# Reading a nanobody interface through its mutations

The target is an Arm DNA-binding domain-containing protein from Bacteroidales, possibly a single domain of it: MEKINLYVAVEQMKRITISRGTFSIKFRKWNRQTRDGGDMVILTAARLRKKATDESIENSSYKLFLTDTTTGRPLNCWECLVMEFNGKRITI

The starting binder is a nanobody (VHH): EVQLVESGGGVVQPGGSLRLSCAASGFTISTYVLYWYRQAAGIERELIASILPGGSTFYVDSVKGRFTISRDNSENTMYLQMNSLRAEDTGLYYCAALNMALLRQGNPGGSSYWGQGTLVTVSS

The site combines helix, strand and loop residues. The binder's CDR2 loop meets target Trp30 and Trp78, both on strands, and loop residues Cys80 and Leu81. Its CDR3 reaches target Leu6 and Tyr7 on a helix, along with Tyr62 and Glu79. Binder Tyr35, Leu98 and Trp114 gather around target Ile92.

Every effect on binding described here comes from a computed interface score rather than an experiment, and the structures are computed too. Numbering is sequential along each chain, not by an antibody scheme. Mutations are always in the binder, and each trial starts from and is compared with the current lead, the best design so far.

## Trial 1: Position 98

What does tryptophan in place of Leu98 do?

Result: It is predicted to weaken binding. This CDR3 leucine rests against target Ile92, and the variant cannot be placed reliably on the target. The larger indole ring may not fit where leucine does.

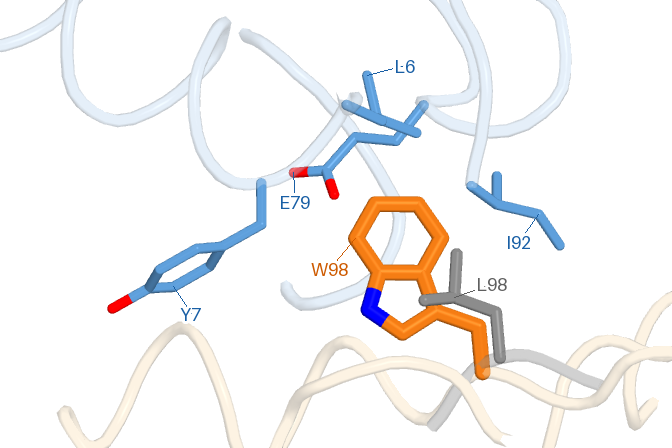
Tryptophan in place of Leu98 near target Tyr7 and Ile92, with the old side chain gray, the new one orange and target residues blue. Only one of the repeated predictions is pictured each time, with dashes for its possible hydrogen bonds; the description keeps to bonds found in a majority of the models.

## Trial 2: Position 103

How does tyrosine in place of Leu103 fare?

Result: Predicted affinity is essentially unchanged, so leucine stays. At this CDR3 position, tyrosine keeps leucine's contacts with target Leu6 and Tyr7, reaches Val10 and Glu79, and hydrogen-bonds to Glu79 and the Leu6 backbone. A like-charge approach between binder Lys64 and target Arg28 also disappears. The cost of taking a hydroxyl out of water may offset these apparent gains.

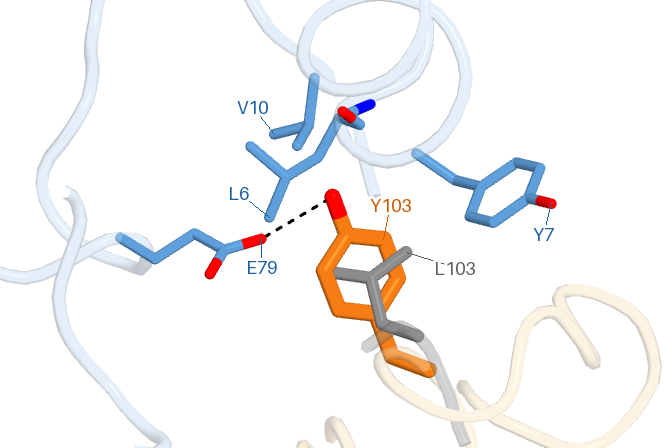
Tyrosine in place of Leu103, beside target Leu6, Tyr7, Val10 and Glu79.

## Trial 3: Position 52

What happens with aspartate in place of Leu52?

Result: The variant is predicted to bind worse. In CDR2, Leu52 lies against target Trp78 and Cys80, whereas aspartate yields no dependable model of the complex. A charged carboxylate probably suits this nonpolar patch poorly.

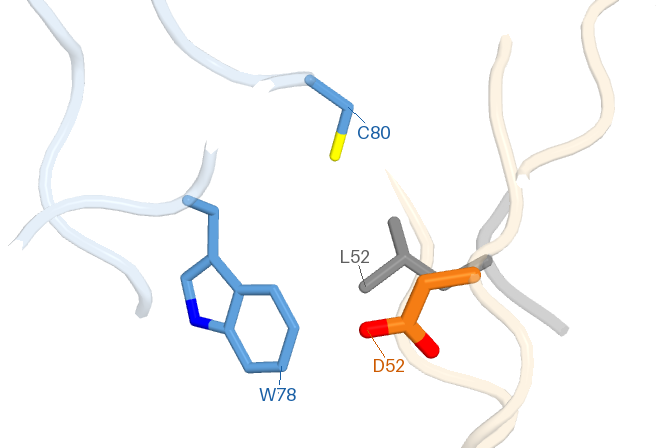
Aspartate in place of Leu52, beside target Trp78 and Cys80.

## Trial 4: Positions 52 and 100

What about threonine in place of Leu52, with valine in place of Met100?

Result: Predicted affinity falls. Leu52 covers target Trp78 and Cys80, while Met100 in CDR3 meets target Tyr62 and Glu79. The shorter, branched replacements may fail to reach these partners, but their placement is uncertain and neither is tested alone.

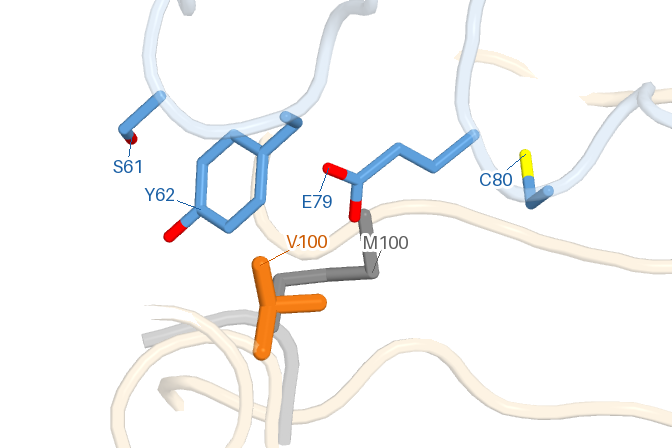
Valine in place of Met100, near target Tyr62, Glu79 and Cys80.

## Trial 5: Positions 103 and 104

How does CDR3 respond to glutamine in place of Leu103 and glycine in place of Arg104?

Result: The pair is predicted to impair binding. Leu103 touches target Leu6 and Tyr7, and Arg104 touches target Ser61; the new contacts cannot be assigned. Glutamine adds polarity and glycine removes a side chain, and either could loosen the loop's hold.

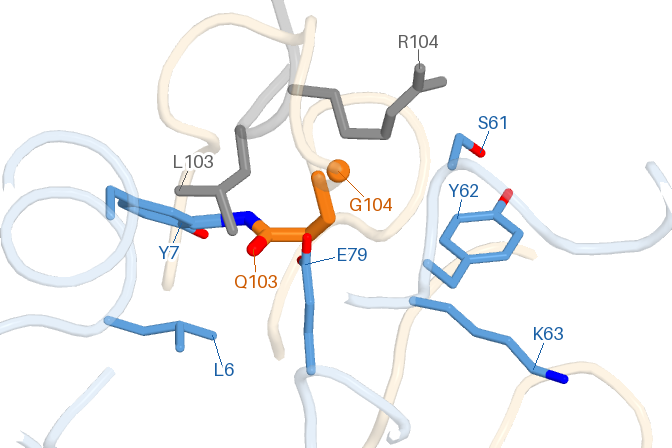
Glutamine in place of Leu103 and glycine in place of Arg104, near target Leu6, Tyr7 and Ser61.

## Trial 6: Position 59

What is the effect of isoleucine in place of Tyr59?

Result: The two designs are about level by the score, and tyrosine stays. Neither side chain at this CDR2 position keeps steady contact with the target, which may explain the tolerance. Binder Lys64 again parts from target Arg28 without evident benefit.

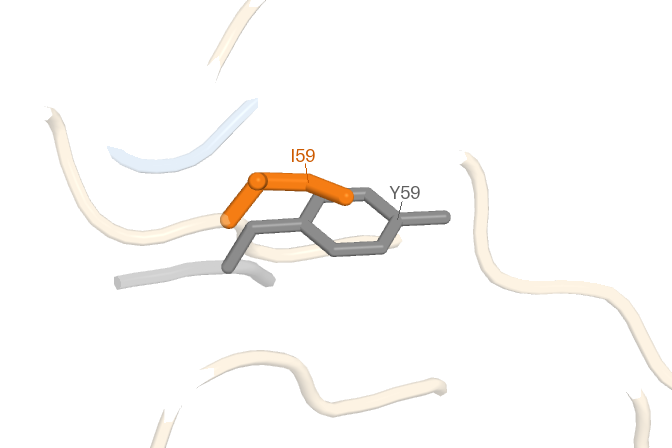
Isoleucine in place of Tyr59, with no target residue close enough to draw.

## Trial 7: Positions 96 and 107

What follows from tryptophan in place of both Ala96 and Asn107?

Result: This variant is inferior by the score. Within CDR3, Ala96 only grazes target Ile92, and Asn107 has no lasting target partner. No convincing bound arrangement emerges, perhaps because one or both large rings disturb the loop.

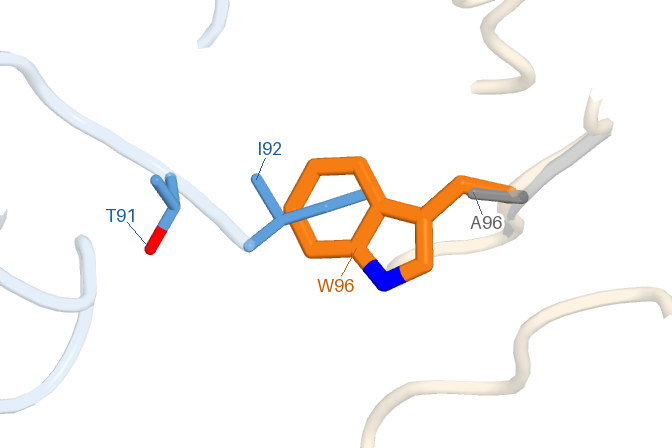
Tryptophan in place of Ala96, laid onto the earlier design's pose near target Thr91 and Ile92.

## Trial 8: Positions 58 and 96

How do tyrosine in place of Phe58 and proline in place of Ala96 perform?

Result: Together they are predicted to weaken binding. Phe58 in CDR2 sits against target Trp30 and Leu81, and Ala96 just reaches target Ile92. The variant's geometry is unresolved, but a hydroxyl in a nonpolar contact or proline's backbone constraint could be responsible.

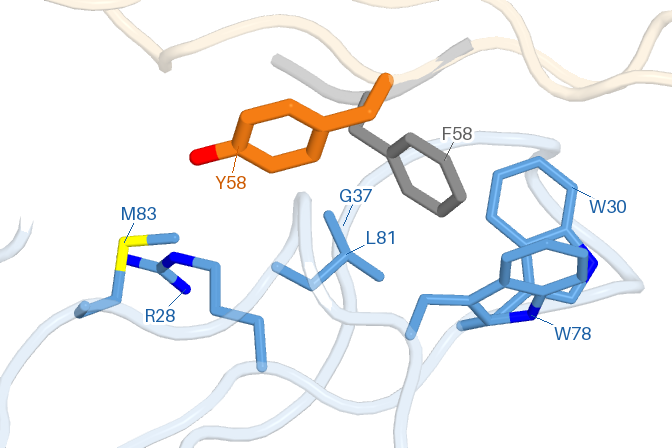
Tyrosine in place of Phe58, near target Trp30, Gly37 and Leu81.

## Trial 9: Position 108

What does tryptophan in place of Pro108 bring?

Result: Predicted affinity falls. This CDR3 proline has no steady target contact, and the tryptophan variant gives no trustworthy pose, so contacts do not explain the decline.

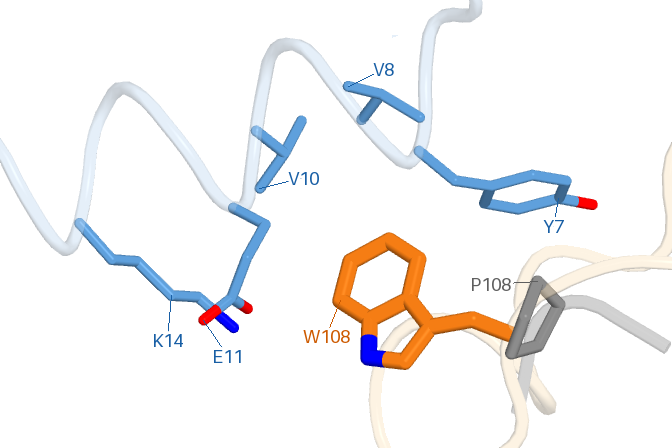
Tryptophan in place of Pro108, near target Tyr7, Val10 and Glu11.

## Trial 10: Positions 56 and 108

What happens with isoleucine in place of Ser56 and leucine in place of Pro108?

Result: The pair is predicted to improve binding, and both mutations enter the current lead. In CDR2, position 56 trades contact with target Trp30 for Trp78. Leu108 settles against target Tyr7, where proline had no steady partner. Added nonpolar contact is a plausible cause, though the two contributions cannot be separated.

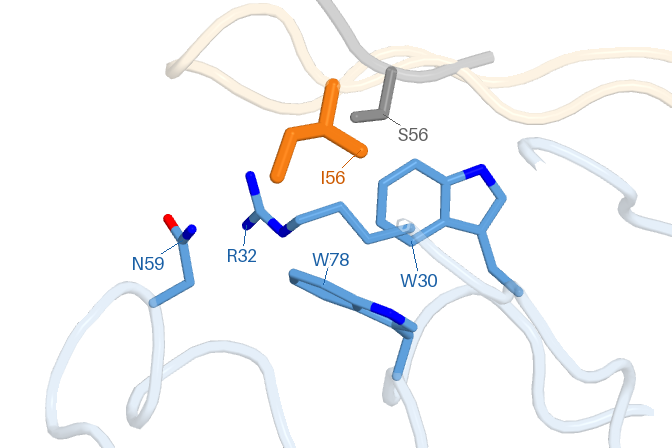
Isoleucine in place of Ser56, near target Trp30 and Trp78.

## Trial 11: Positions 52 and 99

What about alanine in place of Leu52, with phenylalanine in place of Asn99?

Result: The variant is predicted to bind far worse. In the current lead, Leu52 contacts target Trp78, while Asn99 in CDR3 has no persistent partner. The new complex is too uncertain to read; alanine may leave a gap, or phenylalanine may reshape the loop.

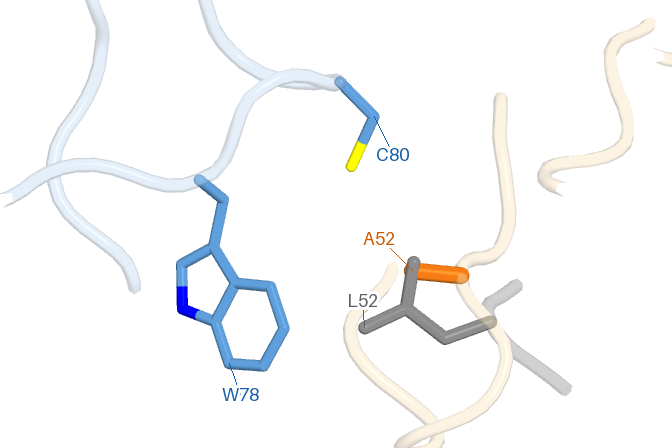
Alanine in place of Leu52, beside target Trp78 and Cys80.

## Trial 12: Positions 99 and 103

How do glycine in place of Asn99 and isoleucine in place of Leu103 fare?

Result: Predicted affinity falls sharply. Of the original pair, only Leu103 steadily touches the target, at Tyr7, and the variant has no reliable placement. Glycine could make CDR3 too flexible, or isoleucine's branch near the backbone could spoil the fit.

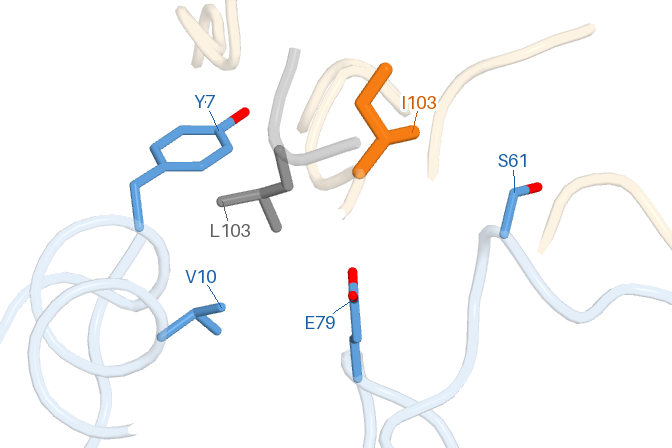
Isoleucine in place of Leu103, near target Tyr7, Val10 and Glu79.

## Trial 13: Positions 99 and 112

What comes of tyrosine in place of Asn99 and tryptophan in place of Ser112?

Result: They are predicted to impair binding severely. Asn99 lacks a steady target contact, and Ser112 only brushes target Ile92. Aromatic bulk may crowd CDR3, although without a credible bound model this remains conjecture.

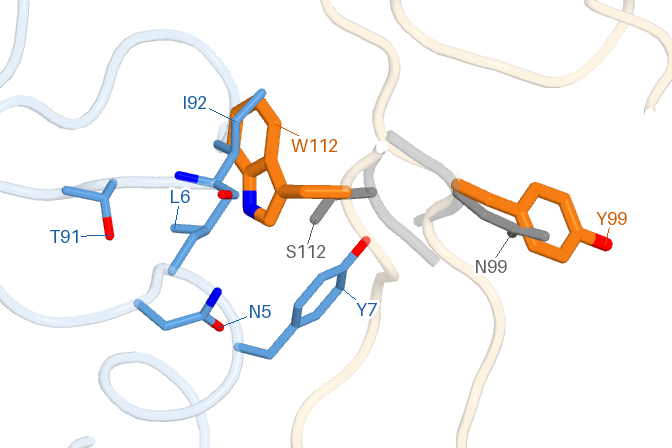
Tyrosine in place of Asn99 and tryptophan in place of Ser112, laid onto the earlier design's pose near target Tyr7 and Ile92.

## Trial 14: Positions 56 and 57

What is the effect of serine in place of Ile56 and isoleucine in place of Thr57?

Result: Predicted affinity rises, and this becomes the current lead. The restored Ser56 contacts target Trp30 instead of Trp78. Like threonine, Ile57 only skims target Trp30, though it also brushes Gly37. Such light contacts do not clearly explain the gain; an effect on CDR2 shape is possible.

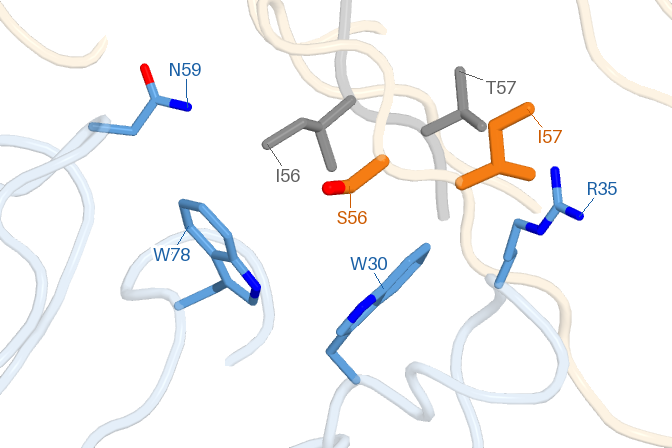
Serine in place of Ile56 and isoleucine in place of Thr57, near target Trp30, Arg35 and Trp78.

## Trial 15: Positions 57 and 103

How do threonine in place of Ile57 and tyrosine in place of Leu103 perform?

Result: The combination is inferior by the score. Thr57 retains faint contacts with target Trp30 and Gly37 and also grazes Arg35 and Asp36. Tyr103 keeps the helix contacts and again hydrogen-bonds to target Glu79 and the Leu6 backbone, while binder Met100 loses target Cys80. Tyrosine was neutral in trial 2, so losing Ile57 may matter more, although the background differs.

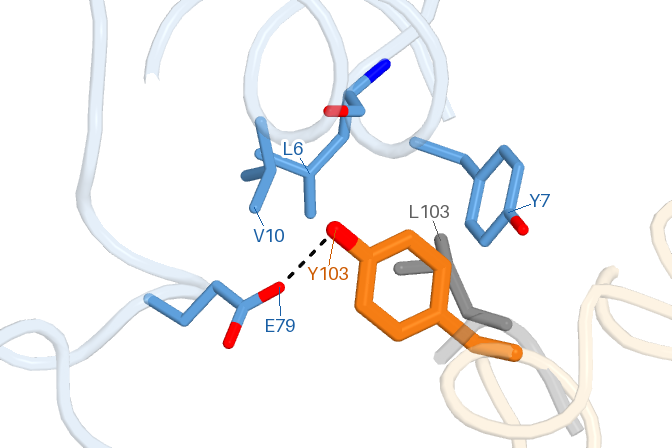
Tyrosine in place of Leu103, with target Leu6, Tyr7, Val10 and Glu79.

## Trial 16: Positions 52 and 100

What follows from valine in place of Leu52 and tryptophan in place of Met100?

Result: The pair is predicted to weaken binding greatly. Leu52 meets target Trp78 and Cys80, and Met100 lies along target Tyr62, Glu79 and Cys80. Their replacements cannot be located with confidence. Valine may be too short, or tryptophan too rigid to follow methionine's path.

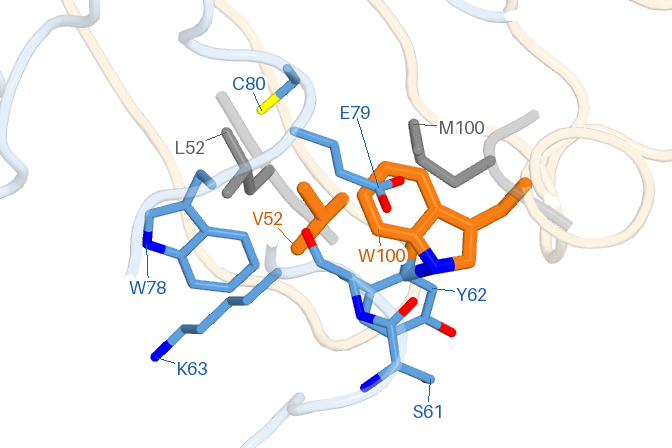
Valine in place of Leu52 and tryptophan in place of Met100, near target Tyr62, Trp78, Glu79 and Cys80.

## Trial 17: Positions 35 and 100

What happens with arginine in place of Tyr35 and glycine in place of Met100?

Result: Predicted affinity falls steeply. In the current lead, Tyr35 of CDR1 hydrogen-bonds to the target Cys80 backbone and leans on Ile92, while Met100 covers target Tyr62, Glu79 and Cys80. No clear binding mode remains. Charge beside a nonpolar residue, the loss of methionine's packing, or both could account for this.

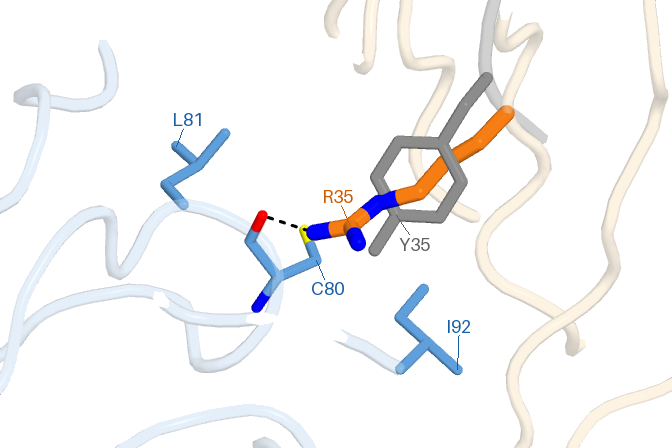
Arginine in place of Tyr35, near target Cys80, Leu81 and Ile92.

## Trial 18: Position 58

What does leucine in place of Phe58 do?

Result: It is predicted to strengthen binding and is kept. In the current lead, Phe58 touches target Gly37 and Leu81; leucine touches target Trp30, Gly38 and Leu81. Binder Leu52 gains target Trp30 and Leu81 while losing Cys80, and binder Pro53 gains target Trp78. The smaller side chain may let CDR2 sit more snugly against both tryptophans.

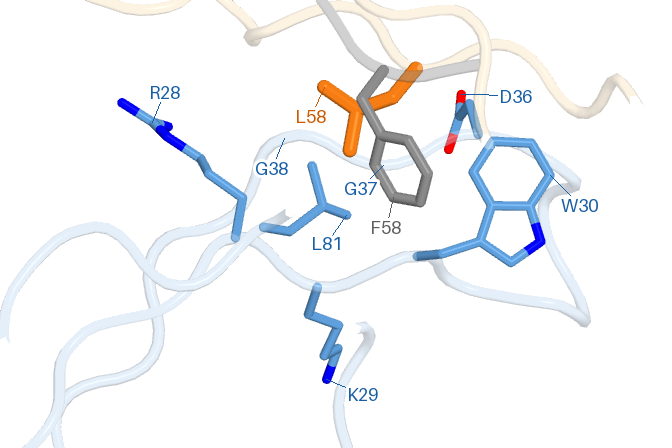
Leucine in place of Phe58, near target Trp30, Gly37, Gly38 and Leu81.

## What the predictions favor

The best design overall comes from trial 18: EVQLVESGGGVVQPGGSLRLSCAASGFTISTYVLYWYRQAAGIERELIASILPGGSILYVDSVKGRFTISRDNSENTMYLQMNSLRAEDTGLYYCAALNMALLRQGNLGGSSYWGQGTLVTVSS

It carries isoleucine in place of Thr57 and leucine in place of both Phe58 and Pro108. It is predicted to bind far better than the start, with moderate confidence in the modelled interface.

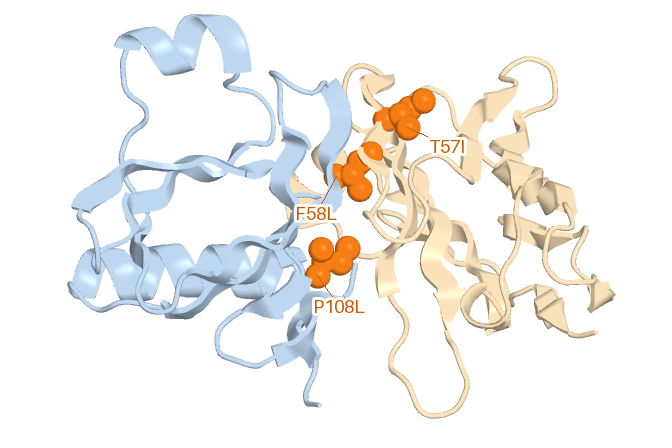
The final complex, with the target pale blue, the binder pale orange and side chains that differ from the start as orange spheres.

Against target Trp30, Trp78 and Leu81, the predictions favor medium-sized nonpolar side chains, namely binder Leu52 and Leu58. Only Leu58 is a gain isolated by a single mutation. Ser56 and Ile57 are favored as a pair.

Along the target helix, the preferred design puts Leu103 and Leu108 against target Tyr7; extra hydrogen bonds from tyrosine at 103 bring no predicted advantage. Flexible Met100 covers target Tyr62, Glu79 and Cys80. Binder Tyr35, Leu98, Ser112 and Trp114 surround target Ile92, with the tyrosine and serine also hydrogen-bonding to the target backbone. Modelled salt bridges join binder Glu44, Lys64 and Arg104 to target Arg89, Asp36 and Glu79, respectively, though none is tested alone.

The predictions disfavor aspartate at binder position 52 and tryptophan at 98 or 108. Paired mutations suggest, less firmly, avoiding shorter side chains at 52, replacements for Tyr35, Asn99 or Met100, and further tryptophans in CDR3. Overall, they favor closely fitted aliphatic contacts over added aromatic bulk.